# Side-chain swaps in a minibinder against a HicB family antitoxin

The starting design is a 72-residue minibinder modelled with a strand and its C-terminal loop lying against a helical face of the target, a HicB family antitoxin from a Lactobacillaceae toxin-antitoxin system. All structures and changes in binding come from computation, and none has been checked by experiment.

Target sequence, possibly a single domain of the protein: MKNLEYYMRLNYSYVITPIMEDDGEKYFELAIPDLPGFKIYEDSEEELFKNLEDAKRAWFSANLAENRYIPEPKKNINPSGRVTLRMTKSLHANLIQQADQEGVSLNSWINALLEKNGHWEFLQNMLDAKFDYLKKELTPSATYNYNFLNVNQNDNQEFSIAPTDKVRIPNLVRESVQNV

Starting design: ENEPGFDRATGLRVIGIKPQPDGTFEASIRDKKTGEIREYLAKLDPETDALVFTDPDTGEDIQFLLPLMPKQ

Predicted complex (target, then binder):
């Protein structure tokens, strides 16, 4: 289990931004890019660093008490834009067929799907109020698999509307899109 | 906008958070000008995912909050 001291020992990067208000007041913001909710403000950089440890302890303590996910520091990343991806044979075949149907390369099709995925989560949130009980009870086909049409083609089987667990979403693919 | 754990106008800084059995928090808050540390009541506002702090003497909410990470 990861506790408060685990996170306090991690080496997060900090970004310090000077701020000048319209009334001439000057102060400084310290943010941690990997922790979007963590920001502190002081009248000087020296005060930022003086109080940083206490501010981190308070913030981590609150998040741990509420069982929130706390991101760990990202490595320094100098991405080449190239990655080797291994996938199931069935997923690979489906992607090839879909790319052929769309008249694009497999690489282009995969990139299009990865970019689309962020918009699907937004659409899911907007539709939740209208499909509440279905979303909660059926575990709808995820945006990654497009298997919803296959569910609708089940020939009057006495299934729930959306069969669960027929297609698995590779977690690595989804996380890679959010980080690229 | 509200600043995490610091109200620059008041000079208050959250330096400690202790969960309580009733689901609230005890917040240790330092007054930057005097160095005094006082204990405040903190509650999670589930609509904003932020802790809101209540002054124990006045019963009024302090003009800053502490945002938490989004729920998984």
């Amino acid at each position: 289990m990861k506790n408060l001291e685990y996170y306090m020992r991690l080496n997060y990067s900090y970004v310090i931004t000077p701020i000048m208000e319209d009334d001439g007041e000057k102060y400084f913001e310290l943010a941690i890019p990997d922790l979007p909710g963590f920001k502190i403000y002081e009248d000087s950089e020296e005060e930022l660093f003086k109080n940083l440890e206490d501010a981190k302890r308070a913030w981590f303590s609150a998040n741990l008490a509420e069982n929130r996910y706390i991101p760990e520091p990202k490595k320094n990343i100098n991405p080449s834009g190239r990655v080797t991806l291994r996938m199931t044979k069935s997923l690979h075949a489906n992607l090839i067929q879909q790319a052929d149907q769309e008249g694009v390369s497999l690489n282009s099709w995969i990139n299009a799907l990865l970019e689309k995925n962020g918009h699907w989560e937004f659409l899911q949130n907007m539709l939740d109020a209208k499909f509440d009980y279905l979303k909660k009870e059926l575990t709808p086909s995820a945006t990654y698999n497009y298997n919803f049409l296959n569910v609708n083609q089940n020939d009057n089987q006495e299934f729930s509307i959306a069969p669960t667990d027929k297609v698995r979403i590779p977690n690595l693919v989804r996380e890679s899109v959010q980080n690229v | 906008e509200n600043e995490p754990g610091f109200d620059r106008a008041t000079g208050l800084r959250v330096i400690g958070i202790k969960p309580q059995p009733d689901g609230t928090f005890e917040a240790s808050i330092r007054d930057k000008k005097t160095g005094e540390i006082r204990e405040y009541l903190a509650k999670l506002d589930p609509e904003t995912d932020a802790l809101v702090f209540t002054d124990p003497d006045t019963g009024e909410d302090i003009q800053f909050l502490l945002p938490l990470m989004p729920k998984q």

Binder Ile17, Pro19 and Phe25 cover target Ala58, Ala62 and Ala65, while binder residues 66 to 69 run past target Trp59 and Asn63. Binder Arg8, Arg13 and Lys32 pair with target Glu25, Glu42 and Asp43, respectively. Each round alters the template, meaning the best design so far, and is judged against it.

1. Gly16Ala/Phe25Tyr/Leu66Met is predicted to improve binding and becomes the template. Binder Tyr25 still rests on target Ala65 and Glu66, and its added hydroxyl allows a hydrogen bond to Glu66. Binder Met66, longer and more flexible than leucine, reaches target Ala58 as well as Trp59. Ala16, like the glycine before it, only grazes target Ala58. The new contacts at 25 and 66 could both help, but their effects cannot be separated.

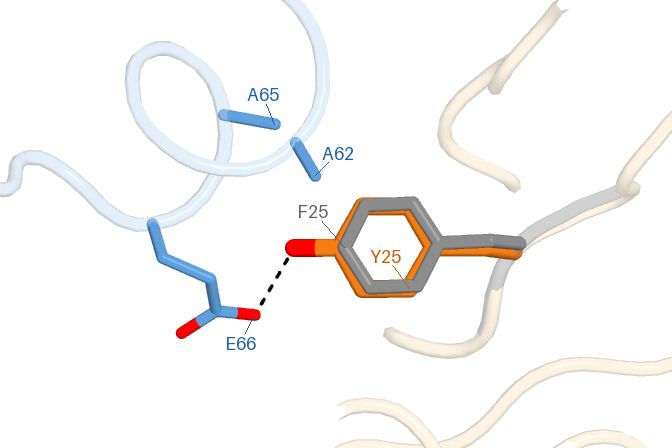
Phe25Tyr beside target Ala62, Ala65 and Glu66, with the old side chain in gray, the new one in orange and target residues in blue. Here and below, any dashes link polar atoms that lie close in one sampled model; the text follows the consensus of the predictions, so the two can differ.

2. Ile17Val/Met69Leu/Lys71Pro leaves predicted binding about the same, and the template stays. The smaller Val17 still covers target Ala58 and Ala62. Binder Leu69 retains methionine's contacts with target Pro36, Trp59 and Pro71 and its backbone hydrogen bonds to Asn63 and Arg68, and adds packing against Asn63 and Ile70. Binder Pro71 removes a positive charge from beside target Arg68 while still touching it. These changes look favorable, so either they matter little or an unseen cost offsets them.

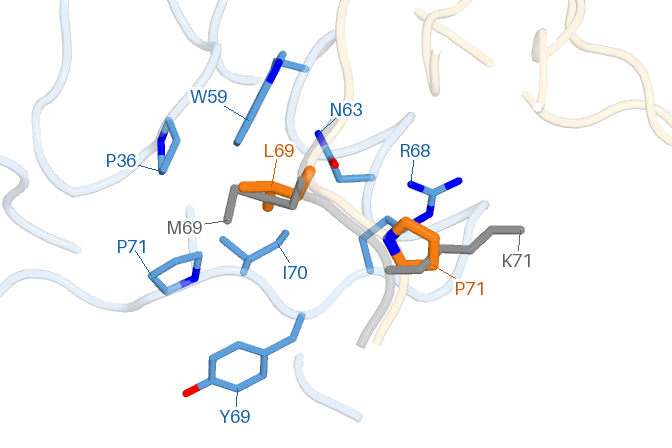
Met69Leu and Lys71Pro with target Pro36, Trp59, Asn63 and Arg68 to Pro71.

3. Ala9Lys/Asp49Asn/Met69Leu is predicted to improve binding, and all three swaps are carried forward. Binder Leu69 again fits among target Pro36, Trp59 and Pro71, with added packing against Asn63, Arg68 and Ile70. Asn49 replaces a salt bridge to target Arg68 with a hydrogen bond, and position 9 has no lasting contact before or after. As the pose shifts, binder Lys71 leaves the like-charged target Arg68, and binder Leu68 leaves target Ala62. Leu69 may contribute, but it brought no net gain in round 2 and cannot take the credit alone.

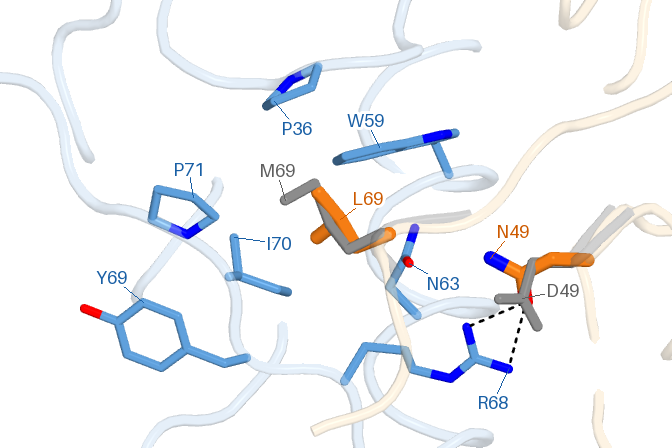
Met69Leu and Asp49Asn with target Pro36, Trp59, Asn63 and Arg68 to Pro71.

4. Val14Lys/Ile17Val/Leu68Asp is predicted to impair binding severely and is discarded. The variant has no reliable pose, so only the old contacts offer clues. Binder Leu68 lay against target Asn63, Glu66 and Arg68, where aspartate would remove nonpolar surface and bring a negative charge near Glu66. Val14 only brushed target Asp54, Ala55 and Ala58, but a long, charged lysine may fit poorly there. Val17 was tolerated in round 2, which makes the other swaps likelier causes.

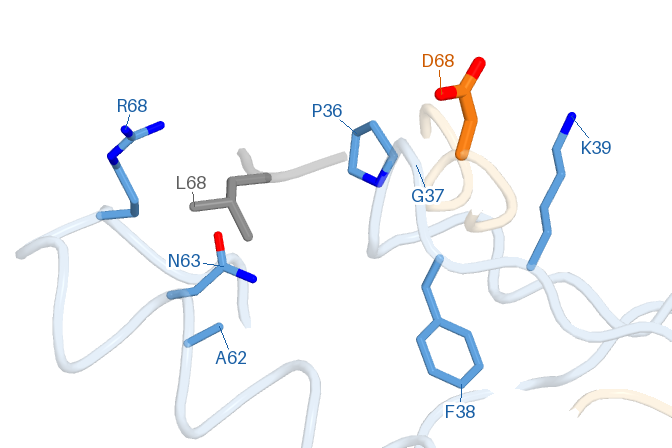
Leu68Asp, laid onto the template's pose, with target Pro36 to Lys39, Ala62, Asn63 and Arg68.

5. With Arg8Val/Arg13Leu/Gln72Tyr, binding is predicted to be impaired, and the template is retained. Binder Arg8 formed salt bridges with target Glu25 and Asp43, whereas Val8 simply touches Tyr27 and Tyr41. Leu13 gives up arginine's pairing with target Glu42 and meets Asn51 instead. Tyr72 lies on target Tyr69, as glutamine did. The pose moves, and binder Lys32 loses its salt bridge to target Glu47. Nonpolar contacts appear to be a poor substitute for charge pairing on this acidic patch.

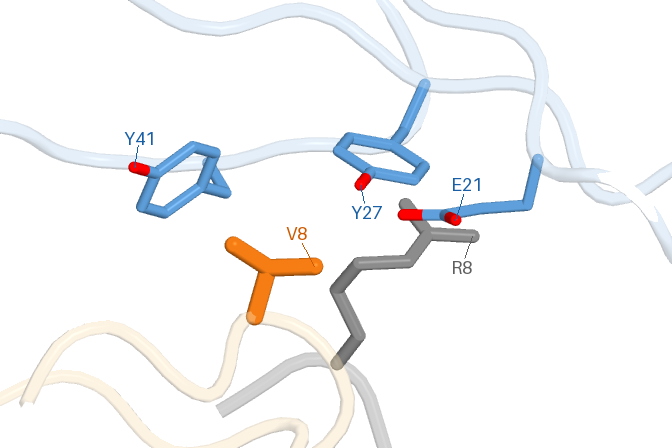
Arg8Val with target Glu21, Tyr27 and Tyr41, the old binder laid onto the new pose.

6. Val14Tyr/Asn49Trp is predicted to impair binding greatly and is set aside. No dependable placement emerges. Binder Val14 sat at the margin of target Asp54, Ala55 and Ala58, and Asn49 hydrogen-bonded to target Arg68. Both become bulky aromatics, which could crowd the interface or disturb the binder's strands. Together with round 4, this suggests limited room at position 14, though neither round isolates it.

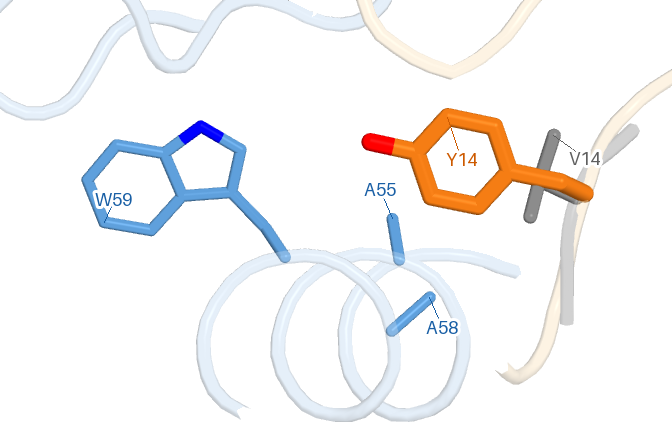
Val14Tyr, laid onto the template's pose, with target Ala55, Ala58 and Trp59.

7. Arg8Leu/Tyr25Asn/Pro67Asp is predicted to impair binding sharply, so the template stands. The model cannot place this variant with confidence. Binder Leu8 cannot reproduce arginine's salt bridges to target Glu25 and Asp43, and Asn25 lacks the ring that covered target Ala65 and Glu66. Pro67 hydrogen-bonded to target Trp59 through its backbone. Aspartate could do likewise, but would loosen the loop and add charge beside an aromatic surface. Any of these could contribute.

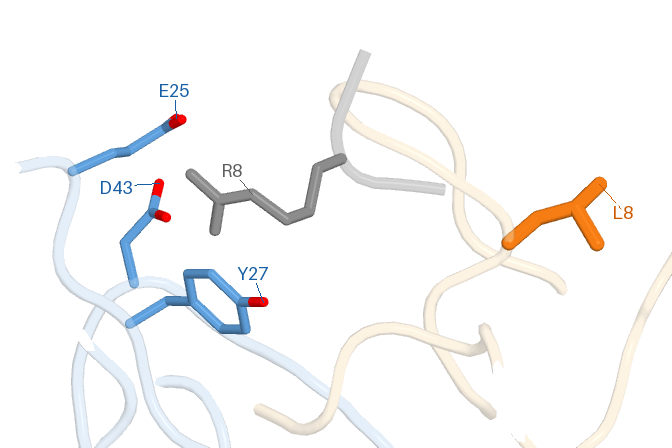
Arg8Leu, laid onto the template's pose, with target Glu25, Tyr27 and Asp43.

8. Phe6Leu/Leu44Glu/Met66Tyr is predicted to impair binding and is not kept. Binder Leu44 had only glancing contact with target Glu66 and Arg68. Glu44 gains a salt bridge to that arginine but also sits close to the like-charged Glu66. Tyr66 stays on target Trp59 and hydrogen-bonds to its backbone, yet loses methionine's contact with Ala58. Leu6 skims target Tyr41, where Phe6 had no persistent contact in the template. In the shifted pose, binder Arg30 and Lys32 lose salt bridges to target Asp54, Glu42 and Glu47, which may outweigh the new polar contacts.

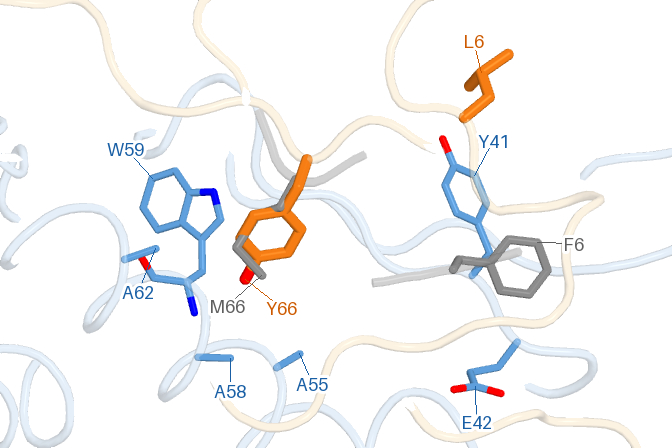
Met66Tyr and Phe6Leu with target Tyr41, Glu42, Ala55, Ala58, Trp59 and Ala62.

9. Ile17Thr/Pro67Ala makes no clear difference to predicted binding, and the template is unchanged. Binder Thr17 gives up isoleucine's packing on target Ala62, keeps that on Ala58, and hydrogen-bonds to the backbone of both, perhaps an even trade. Ala67 preserves the backbone hydrogen bond to target Trp59 despite a shift in pose, so that bond does not require proline.

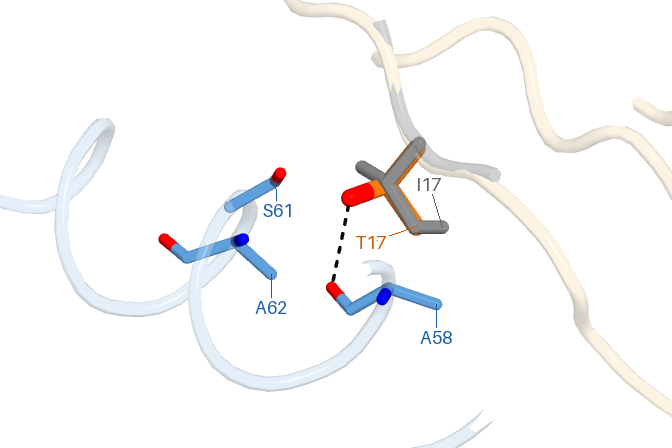
Ile17Thr with target Ala58, Ser61 and Ala62.

10. Lys18Glu/Ile62Leu is predicted to improve binding and supplies the new template. Neither binder position touches the target consistently, before or after, so their contacts do not explain the gain. The pose does shift, and an indirect effect through the binder's own shape or charge is possible.

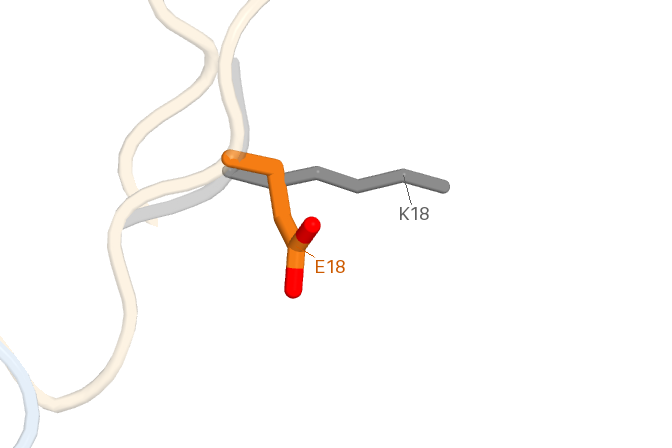
Lys18Glu on the binder, with no target residue near enough to be drawn.

11. For Arg8Thr/Leu44Phe/Leu68Glu, binding is predicted to be severely impaired, and the swaps are dropped. The complex has no trustworthy pose. In the template, binder Arg8 pairs with target Glu25 and Asp43 and lies along Tyr27, Tyr41 and Glu42, a span that short, neutral threonine cannot cover. Glu68 would put an acid near target Glu66, as in round 4. Phe44 adds bulk where leucine scarcely reached target Glu66 and Arg68, with unknown effect.

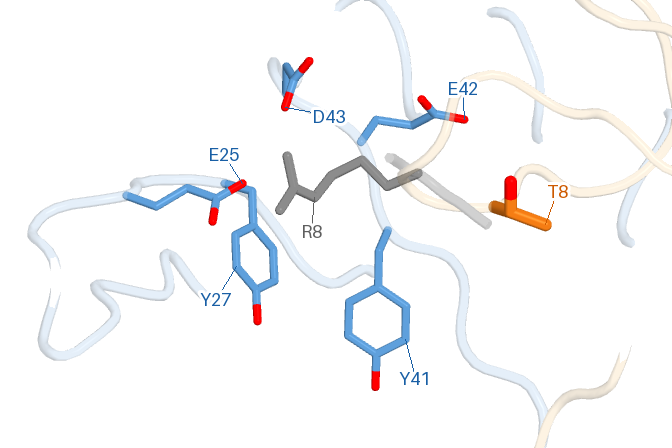
Arg8Thr, laid onto the template's pose, with target Glu25, Tyr27 and Tyr41 to Asp43.

12. Thr10Glu/Leu69Met/Gln72Arg is predicted to impair binding and is not adopted. Restoring binder Met69 keeps the backbone hydrogen bonds and most of the packing, but loses target Ile70. Arg72 gives up glutamine's contact with target Tyr69. Position 10 stays off the target, although nearby binder Pro4 and Arg8 lose packing against target Tyr41 and Asp43, respectively. The result fits a preference for leucine at 69 without proving it.

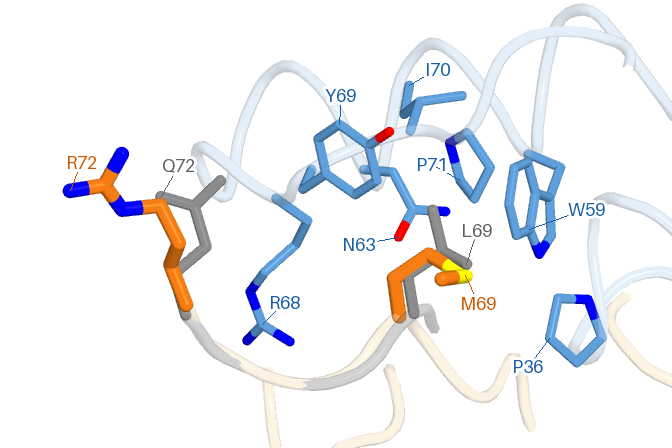
Leu69Met and Gln72Arg with target Pro36, Trp59, Asn63 and Arg68 to Pro71.

13. Arg8Gln/Ile17Gln/Met66Asp is predicted to impair binding heavily, leaving the template in place. No convincing pose is found. Binder Gln8 lacks the charge that paired with target Glu25 and Asp43. Gln17 puts a longer, polar side chain where isoleucine covered target Ala58 and Ala62, and Asp66 puts a charge where methionine lay on Ala58 and Trp59. The variant probably weakens the charged and nonpolar parts of the interface at once.

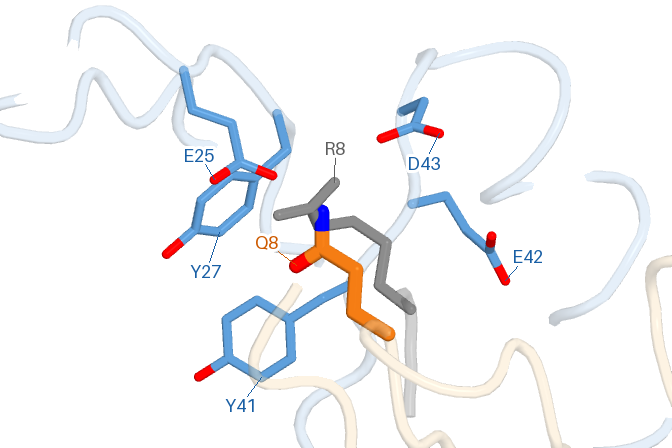
Arg8Gln, laid onto the template's pose, with target Glu25, Tyr27 and Tyr41 to Asp43.

14. Tyr25Leu/Leu68Glu is predicted to impair binding markedly and is also discarded, its pose left uncertain. Binder Leu25 has neither the ring nor the hydroxyl with which tyrosine engaged target Ala65 and Glu66. Glu68 again replaces the leucine lying against target Asn63, Glu66 and Arg68. Every variant with an acid at 68 fares far worse, suggesting that the site disfavors negative charge despite the nearby arginine, though other swaps always accompany it.

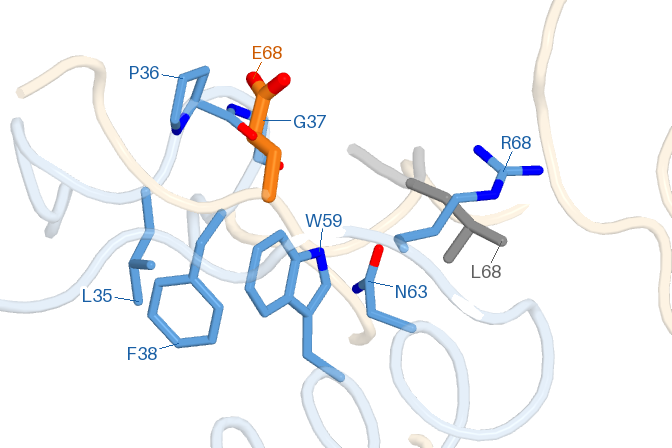
Leu68Glu, laid onto the template's pose, with target Leu35 to Phe38, Trp59, Asn63 and Arg68.

15. Ile17Leu/Gln63Phe/Gln72Arg is predicted to impair binding, and the template holds. Binder Leu17 covers target Ala58 and Ala62 as isoleucine did, and binder position 63 remains clear of the target. Arg72 this time keeps contact with target Tyr69 and adds a hydrogen bond to the backbone of Asn67. Only the packing of binder Arg8 on target Asp43 is lost, so the contacts explain little. Leucine, which lacks the beta branch of isoleucine, valine and threonine, may suit the strand less well, but Arg72 is also suspect, having appeared in round 12.

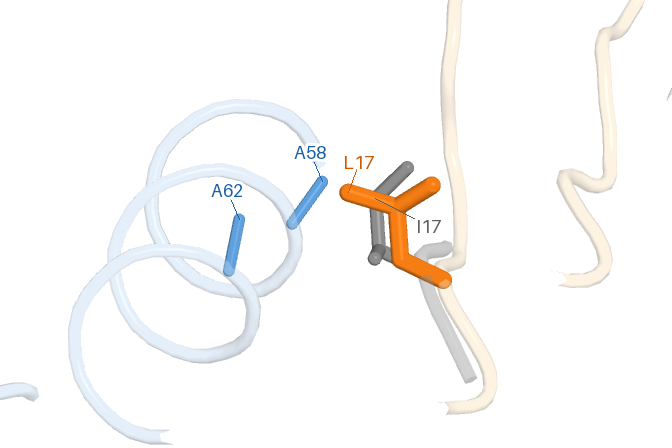
Ile17Leu with target Ala58 and Ala62, the old binder laid onto the new pose.

The best design is the template from round 10, carrying Ala9Lys/Gly16Ala/Lys18Glu/Phe25Tyr/Asp49Asn/Ile62Leu/Leu66Met/Met69Leu. It is predicted to bind far better than the start, and its interface is modelled with confidence. Binder Lys9, which had no stable contact when introduced, now forms a salt bridge with target Glu25.

Final design: ENEPGFDRKTGLRVIAIEPQPDGTYEASIRDKKTGEIREYLAKLDPETNALVFTDPDTGEDLQFLMPLLPKQ

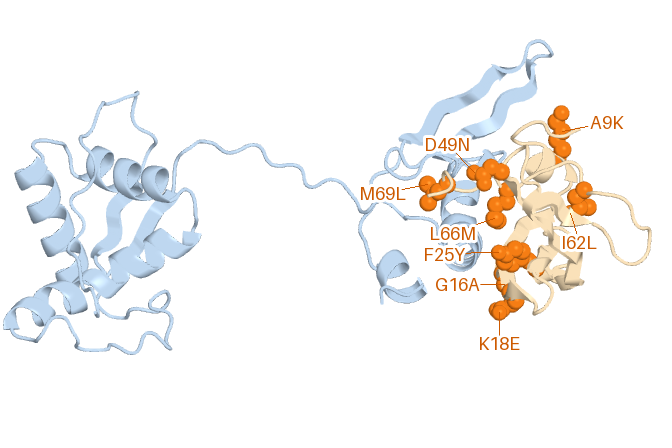
The whole final complex, with the target in pale blue, the binder in pale orange and side chains that differ from the start as orange spheres.

The predictions favor a binder that covers the target's alanine-rich helix and Trp59 with uncharged side chains. This means a compact, beta-branched residue at binder position 17, an aromatic such as tyrosine at 25 to reach target Glu66, methionine at 66, and leucines at 68 and 69. The backbone at 67 and 69 should stay placed to hydrogen-bond with target Trp59, Asn63 and Arg68. Opposite the target's acidic Glu25, Glu42, Asp43, Glu47 and Asp54, the predictions favor basic binder residues, notably Arg8, supported by Lys9, Arg13, Arg30 and Lys32, while neutral Asn49 suffices against target Arg68. They disfavor acids at binder positions 66 and 68, large side chains at 14, and loss of Arg8 or the ring at 25. Because the swaps were made in groups, each of these preferences is an inference from combined changes.